Single-residue swaps in a nanobody designed against an Asticcacaulis MIT domain protein

The target was an MIT domain-containing protein from Asticcacaulis, possibly a single domain of it, with the sequence: MVDQAVNAYNEGIDAEENGRYADACSRYRYAADRFESAIYSLVGQPMQTEEQREGVKAYAEHLQENVDSAKANAREVCGKS

The starting nanobody, numbered sequentially along the chain, was: QVQLVESGGGSVQAGGSLRLSCAASGKISRIRVLGWFRQAPGKEREGVAALSTSDGSTYYADSVKGRFTVSLDNAKNTVYLQMNSLKPEDTALYYCAASRRFSRNGLSPSDYNYWGQGTQVTVSA

In silico complex, binder last:
Amino acid sequence: MVDQAVNAYNEGIDAEENGRYADACSRYRYAADRFESAIYSLVGQPMQTEEQREGVKAYAEHLQENVDSAKANAREVCGKS
Amino acid sequence: QVQLVESGGGSVQAGGSLRLSCAASGKISRIRVLGWFRQAPGKEREGVAALSTSDGSTYYADSVKGRFTVSLDNAKNTVYLQMNSLKPEDTALYYCAASRRFSRNGLSPSDYNYWGQGTQVTVSA
Repeated sequence: MVDQAVNAYNEGIDAEENGRYADACSRYRYAADRFESAIYSLVGQPMQTEEQREGVKAYAEHLQENVDSAKANAREVCGKS
Repeated sequence: QVQLVESGGGSVQAGGSLRLSCAASGKISRIRVLGWFRQAPGKEREGVAALSTSDGSTYYADSVKGRFTVSLDNAKNTVYLQMNSLKPEDTALYYCAASRRFSRNGLSPSDYNYWGQGTQVTVSA
């Protein structure tokens, strides 16, 4: 899930830099979806210790930053003609 | 539309310390990697340190490991390079750089979209 999201995100950047905004839009939306799915998979796991819970929380916050970035990129390019 | 402004360069004797700052502005929430590069006269630009803003990972060139530390202050949108135990070989023009792409280690200049103008560091024997 995260590997797919990272690849799609970078493909979105490449498309945007080449003026292919519809492709960039699709790639960023896919990346956001894959990062979100990774968060749901992560937080559904059982956690045994406080250290494990803090680690999962920190990683989920990073994944959420990636979701937010992908969505922000999408908002910018999906509206272009 | 990311602007990067370096500061903190100067002259120092060997064994000394300097802290470089790089203030980022513009669409900075879109940056995935921040890096420090350097170029000495007659040499190619080389990666020094990098930080992934998406997971906090840091990367260092072997020549600076244990001496240099990269860090990020999100509230100020400023990345720092703390340089300790400086050597004459560290003399170079230091650049801050930012990438919109995910990268494995962040030390390749070709991975970066945005560059500062650089700040000079001179280390005397």

All structures and binding outcomes here were computed, and none was tested by experiment.

The first mutant, p.Arg32Asn, replaced a CDR1 arginine that lay against target Tyr9 and hydrogen-bonded to target Asn66. Per the model, the swap probably lowered affinity relative to the starting design, which remained the reference. Asn32 hydrogen-bonded to Tyr9 but lost the link to Asn66, and binder Arg100 lost its bond to target Asn73. Asparagine was likely too short to serve both of the arginine's partners.

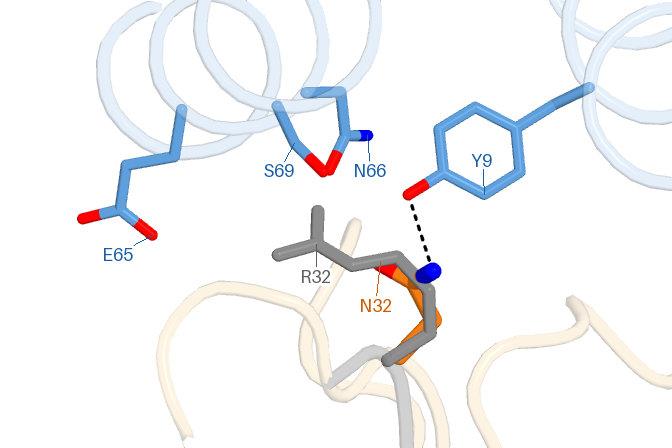
Close-up of p.Arg32Asn with target Tyr9, Glu65, Asn66 and Ser69, showing the old side chain in gray, the new one in orange and target residues in blue. Only one of the repeated predictions is pictured each time, with dashes for its possible hydrogen bonds; the description keeps to bonds found in a majority of the models.

In p.Arg32Thr, the same arginine gave way to a small, branched residue. This variant was predicted to bind far worse. It could not be placed on the target with confidence, so the explanation is tentative, but threonine offers neither arginine's reach nor its charge.

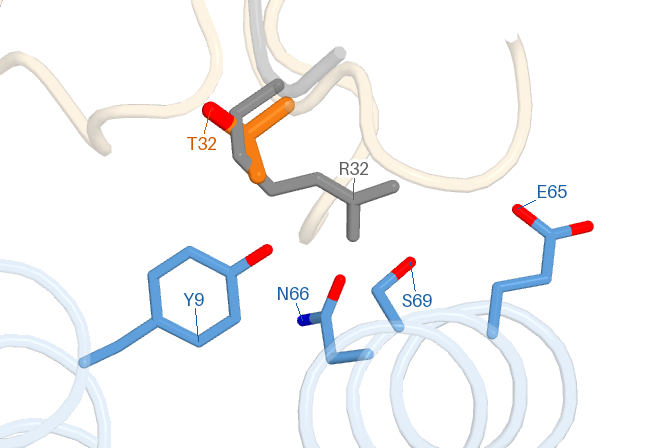
Close-up of p.Arg32Thr with target Tyr9, Glu65, Asn66 and Ser69.

The swap p.Phe102Tyr added a hydroxyl to a CDR3 ring that nestled among target Val6, Tyr9, Phe35 and Asn66, while its backbone hydrogen-bonded to target Asn10. The change greatly weakened predicted binding. Tyr102 kept most of these contacts, exchanging packing against Asn66 for a hydrogen bond. So large a penalty was not obvious from the contacts, although the hydroxyl may have fitted poorly in a snug, largely nonpolar pocket.

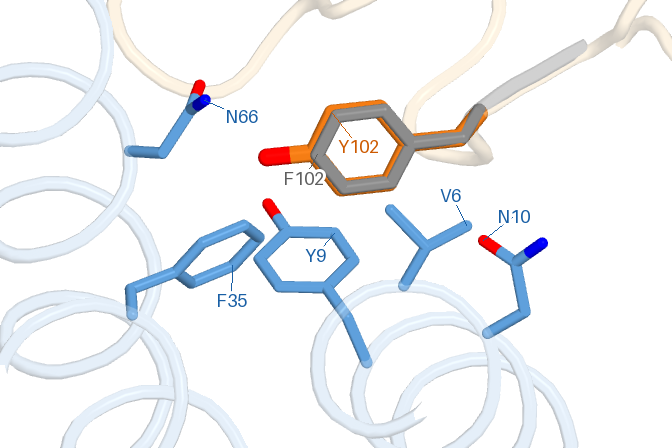
Close-up of p.Phe102Tyr with target Val6, Tyr9, Asn10, Phe35 and Asn66.

The mutant p.Phe102Gly removed that ring altogether. According to the model, affinity probably fell sharply. The nanobody adopted a different pose, in which Gly102 only grazed target His62, suggesting that the ring had anchored the original orientation.

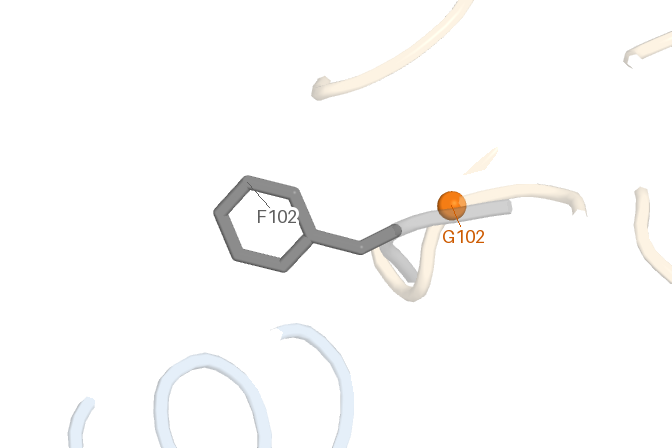
Close-up of p.Phe102Gly, with the reference binder laid onto the mutant's pose and no target residue near enough to draw.

In CDR2, p.Gly56Tyr put a large ring in place of a glycine that just brushed target His62. The variant was expected to bind worse. Tyr56 found no lasting contact with the target. The contacts left the loss unexplained, though the loop may have needed glycine's backbone freedom.

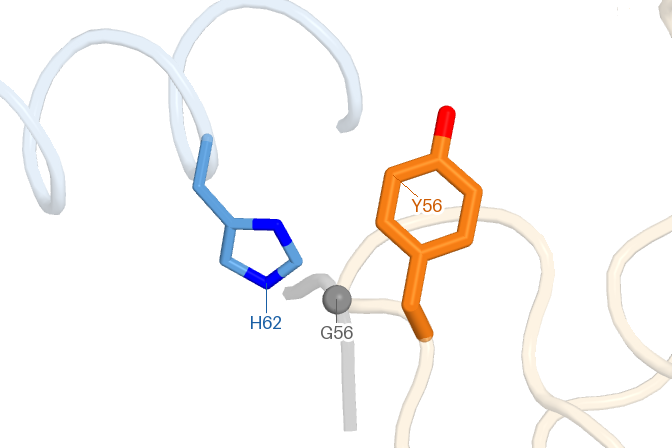
Close-up of p.Gly56Tyr with target His62.

Nearby, p.Ser54Tyr replaced a CDR2 serine whose backbone hydrogen-bonded to target His62. The swap left predicted binding essentially unchanged and was not retained. Tyr54 rested on target Val2, and binder Phe102 gained packing against target Asn10, but the His62 bond disappeared. These gains and losses plausibly cancelled.

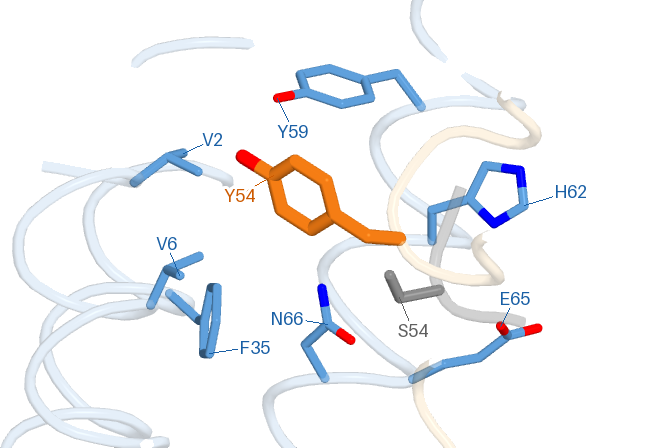
Close-up of p.Ser54Tyr with target residues including Val2, Val6, Phe35 and His62.

The swap p.Arg30Asn shortened a CDR1 residue that lay along target Ala72 and Asn73, hydrogen-bonded to the latter and formed a salt bridge with target Glu76. The model indicated a probable drop in affinity. Asn30 preserved only the hydrogen bond. Binder Arg32 gained a bond to target Ser69 but left Tyr9, and binder Arg100 let go of Asn73. A short, neutral amide presumably could not replace the charge pairing and packing.

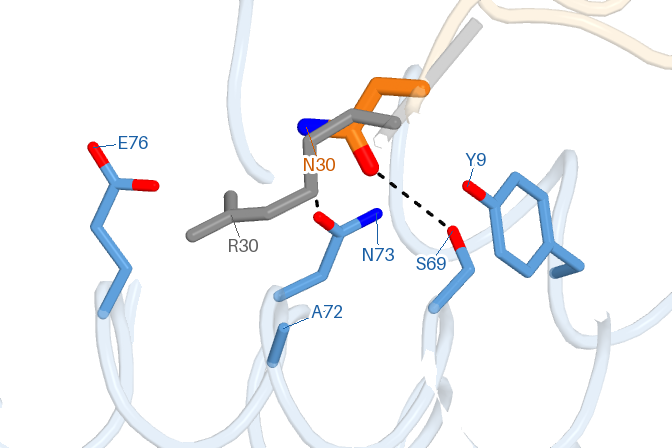
Close-up of p.Arg30Asn with target Tyr9, Ser69, Ala72, Asn73 and Glu76.

In CDR3, p.Arg100Lys altered a residue that packed against target Ile13, paired with target Glu16 and hydrogen-bonded to target Asn73. The lysine variant probably bound worse, by prediction. Lys100 retained only the Ile13 contact, while binder Arg30 left target Ala72 and engaged target Glu16 and Tyr28. Charge alone seemed insufficient, perhaps because arginine's broad guanidinium group can bridge partners that lysine's amine cannot.

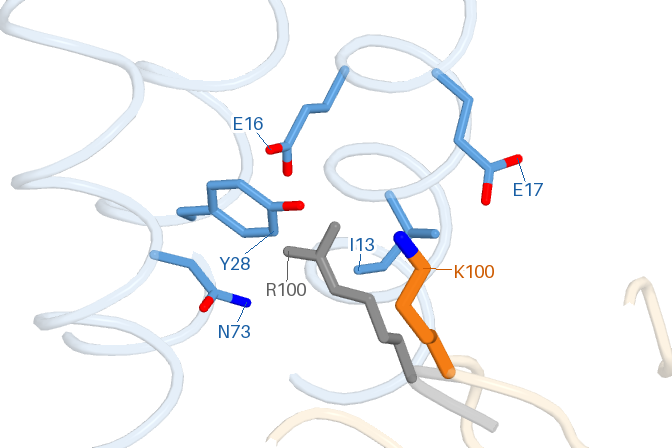
Close-up of p.Arg100Lys with target Ile13, Glu16, Glu17, Tyr28 and Asn73.

The mutant p.Ser29Arg introduced a positive charge at a CDR1 position in marginal contact with target Ser69. This weakened modelled binding. Arg29 was no more engaged than the serine, while binder Arg30 and Arg100 lost their respective contacts with target Ala72 and Asn73. Lacking an acidic partner, the added arginine may simply have disturbed its neighbours.

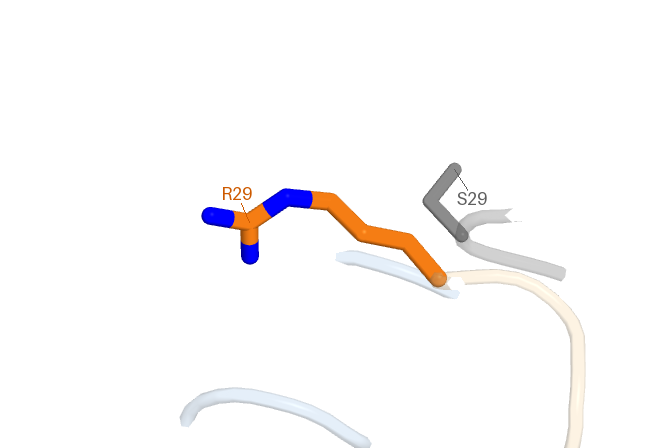
Close-up of p.Ser29Arg, with no target residue near enough to draw.

With p.Arg30Tyr, an aromatic residue replaced the arginine that spanned target Ala72, Asn73 and Glu76. Per the model, affinity probably declined steeply. Tyr30 leaned on Glu76 and hydrogen-bonded to it but did not engage the other two. Binder Arg32 gained a bond to target Ser69, whereas binder Lys27 lost its salt bridge to Glu76 and binder Asn113 its bond to target Glu17. As with asparagine, a neutral side chain appeared a poor match for this acidic site.

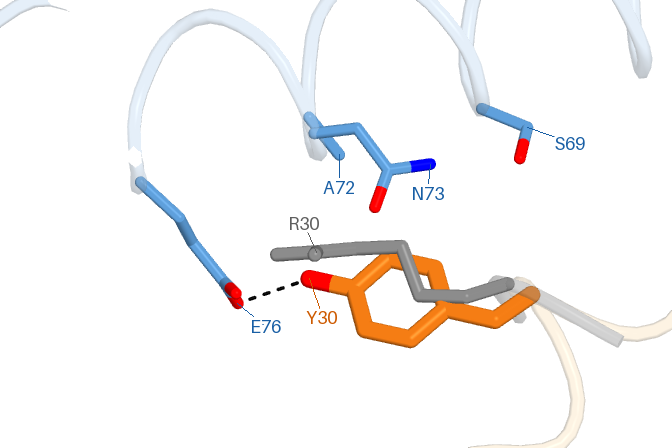
Close-up of p.Arg30Tyr with target Ser69, Ala72, Asn73 and Glu76.

The swap p.Arg101Tyr changed a CDR3 arginine that lay across target Asn10 and Ile13 and formed salt bridges with target Asp14 and Glu17. The variant was predicted to bind much worse. Tyr101 kept the packing and hydrogen-bonded to Asp14, and binder Arg100 and Tyr114 took up Glu17. However, binder Ser54, Arg100 and Asn113 lost their earlier hydrogen bonds. The likeliest cause was the removal of a positive charge from between two carboxylates.

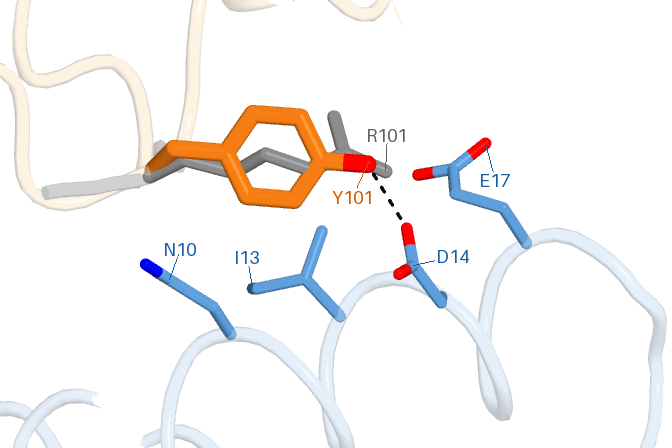
Close-up of p.Arg101Tyr with target Asn10, Ile13, Asp14 and Glu17.

In p.Phe102Gln, a flexible amide replaced the ring seated among target Val6, Tyr9, Phe35 and Asn66. This weakened predicted binding, though less than tyrosine or glycine had. Gln102 still touched Val6 and Tyr9 and hydrogen-bonded to Asn10 and Asn66, but missed Phe35. Binder Arg30 switched from target Glu76 to Glu16, binder Arg32 paired with target Glu65, and binder Arg100 released target Asn73. Glutamine may have adapted to the pocket better than rigid tyrosine, without filling it as phenylalanine did.

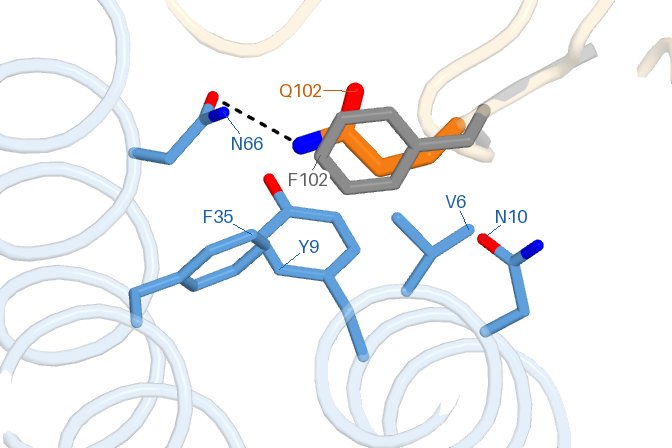
Close-up of p.Phe102Gln with target Val6, Tyr9, Asn10, Phe35 and Asn66.

The mutant p.Thr53Lys lengthened a CDR2 residue that skimmed target His62 and Glu65. The model suggested that this probably raised affinity, and the mutant became the reference. Lys53 itself still only skimmed those residues. Binder Asp55 gained packing against target Tyr59, while binder Ser54 and Asn113 lost their hydrogen bonds. The contacts did not clearly explain the gain, but a positive charge near Glu65 may have helped.

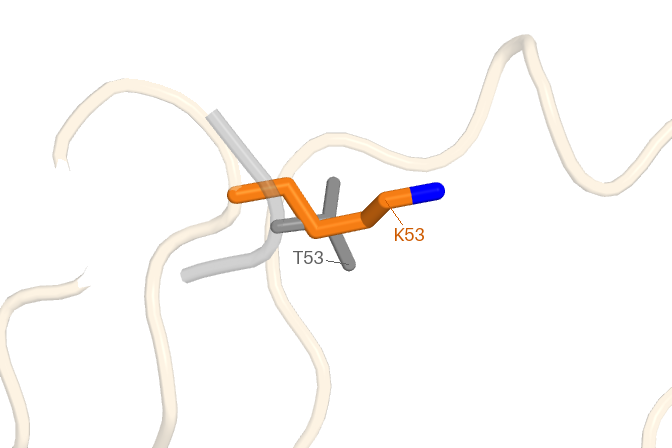
Close-up of p.Thr53Lys, with no target residue near enough to draw.

On this background, p.Arg101Val put a short hydrophobic residue in place of the arginine paired with target Asp14 and Glu17. The variant was expected to bind far worse than the reference. No reliable binding orientation emerged. Together with the tyrosine result, this suggested that the site needed a long, positively charged side chain.

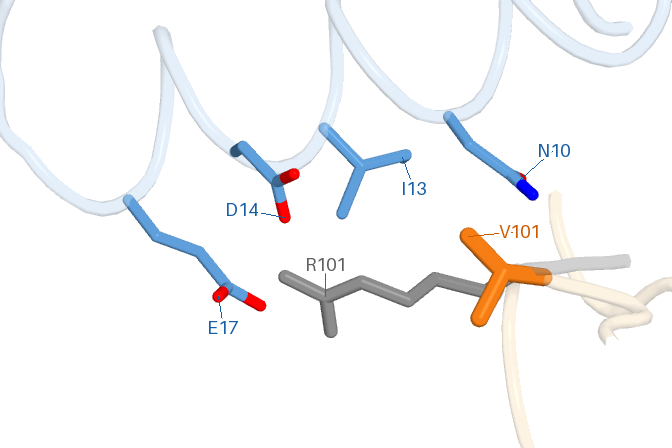
Close-up of p.Arg101Val laid onto the reference pose, with target Asn10, Ile13, Asp14 and Glu17.

The swap p.Arg32Leu placed a nonpolar side chain where arginine contacted target Tyr9 and Asn66. It greatly weakened computed binding. Leu32 kept the Tyr9 packing but could not bond to Asn66, and binder Arg30 lost its salt bridge with target Glu76. Binder Ser54, Asp55 and Asn113 reverted to their starting contacts. Since asparagine had been the least costly replacement, polarity probably mattered here alongside length and charge.

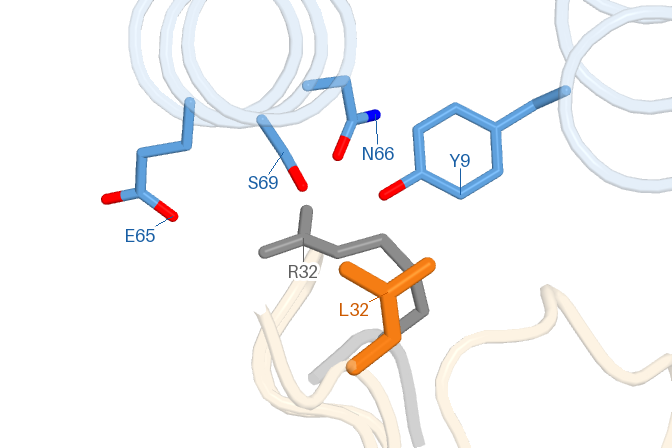
Close-up of p.Arg32Leu with target Tyr9, Glu65, Asn66 and Ser69.

In p.Phe102Thr, a small polar residue replaced the ring in the pocket lined by target Val6, Tyr9 and Phe35. By the model's estimate, affinity probably dropped substantially. The mutant had no dependable placement on the target. Like glycine, threonine was presumably too small to anchor CDR3.

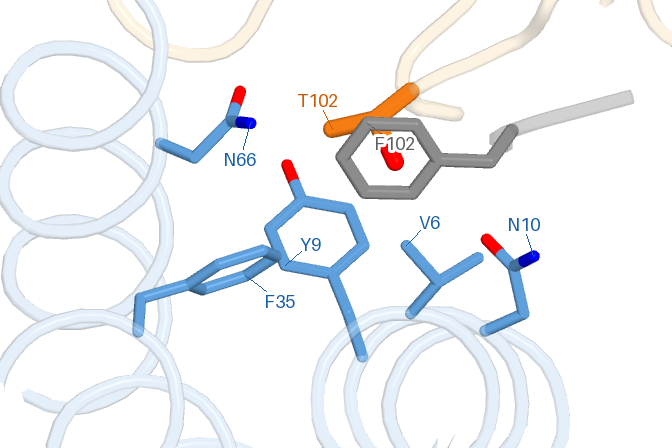
Close-up of p.Phe102Thr with target Val6, Tyr9, Asn10, Phe35 and Asn66.

The mutant p.Ser54Phe changed a serine that, in the current reference, made only glancing contact with target His62, Leu63 and Asn66. This variant was predicted to bind better and became the reference, carrying Lys53 with it. Phe54 settled against target Val2, Val6 and Phe35, and its backbone hydrogen-bonded to Asn66. The ring likely extended the nonpolar contact beside binder Phe102. Tyrosine had brought no gain here, but it was tested without Lys53, so the difference could not be assigned to its hydroxyl alone.

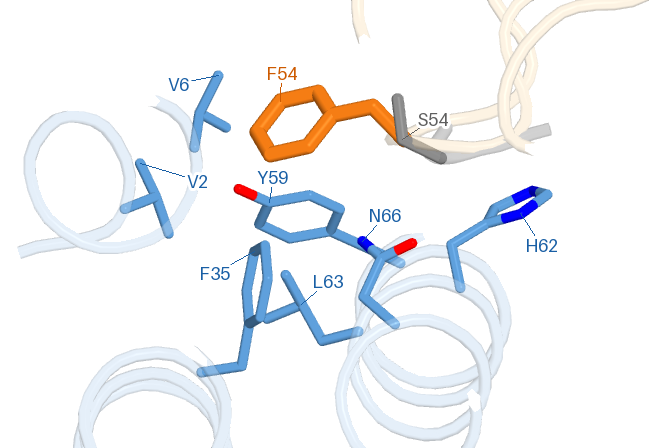
Close-up of p.Ser54Phe with target residues including Val2, Val6, Phe35 and Asn66.

In CDR3, p.Ser103Val replaced a serine with no persistent target contact. The swap left modelled binding about the same and was not kept. Val103 also stayed clear of the target. Binder Arg30, Arg32 and Asn74 gained polar links to target Glu16, Ser69 and Glu65, respectively, while contacts with target Ala72 and Asn73 were lost. These shifts apparently balanced out.

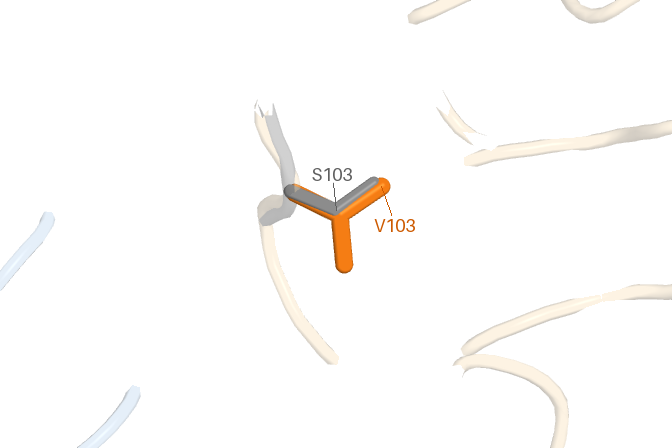
Close-up of p.Ser103Val, with no target residue near enough to draw.

The swap p.Ile31Phe enlarged a CDR1 residue that likewise had no stable contact with the target. Per the model, it probably increased affinity, and it was carried forward. Phe31 did not engage the target either, but binder Arg32 and Lys53 both formed salt bridges with target Glu65, and the Lys53 backbone bonded to target Asn66. Binder Lys27 and Arg30 gave up contacts with target Glu76 and Ala72, respectively. The benefit was presumably indirect, perhaps arising from a repositioning of the loops.

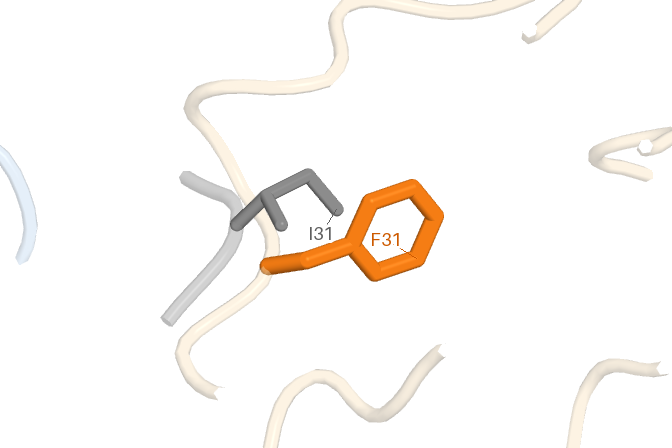
Close-up of p.Ile31Phe, with no target residue near enough to draw.

The best design thus combined p.Thr53Lys, p.Ser54Phe and p.Ile31Phe. It had a confidently modelled interface and was predicted to bind far better than the starting nanobody. Its sequence was: QVQLVESGGGSVQAGGSLRLSCAASGKISRFRVLGWFRQAPGKEREGVAALSKFDGSTYYADSVKGRFTVSLDNAKNTVYLQMNSLKPEDTALYYCAASRRFSRNGLSPSDYNYWGQGTQVTVSA

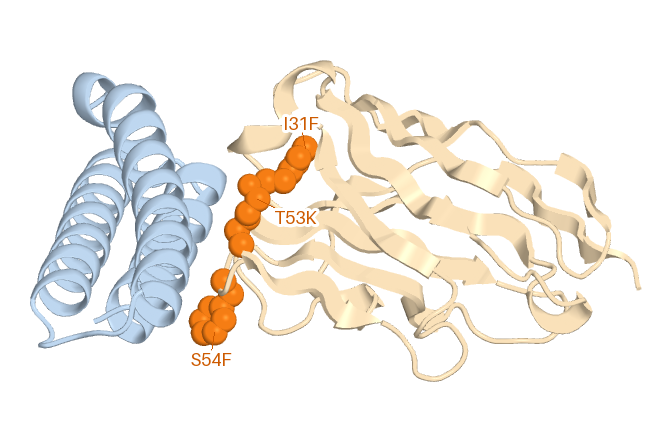
The whole final complex, with the target in pale blue, the binder in pale orange and side chains that differ from the start as orange spheres.

Overall, the predictions favored a binder that met the target's helices with a nonpolar anchor flanked by long, positive side chains. The anchor was binder Phe102, seated among target Val6, Tyr9, Phe35 and Asn66, where smaller and more polar replacements all fared worse. Binder Phe54 added packing against target Val6. Arginine was preferred at binder position 30 for target Glu76, at 32 for Tyr9, Glu65 and Asn66, at 100 for Ile13 and Glu16, and at 101 for Asn10, Ile13, Asp14 and Glu17. Binder Lys53 supplied another partner for Glu65, and Phe31 seemed to help from outside the interface.

The predictions argued against shortening or neutralizing these arginines, and even against lysine at position 100. They also disfavored a hydroxyl on the ring at 102, a bulky tyrosine at 56 and an unpaired arginine at 29.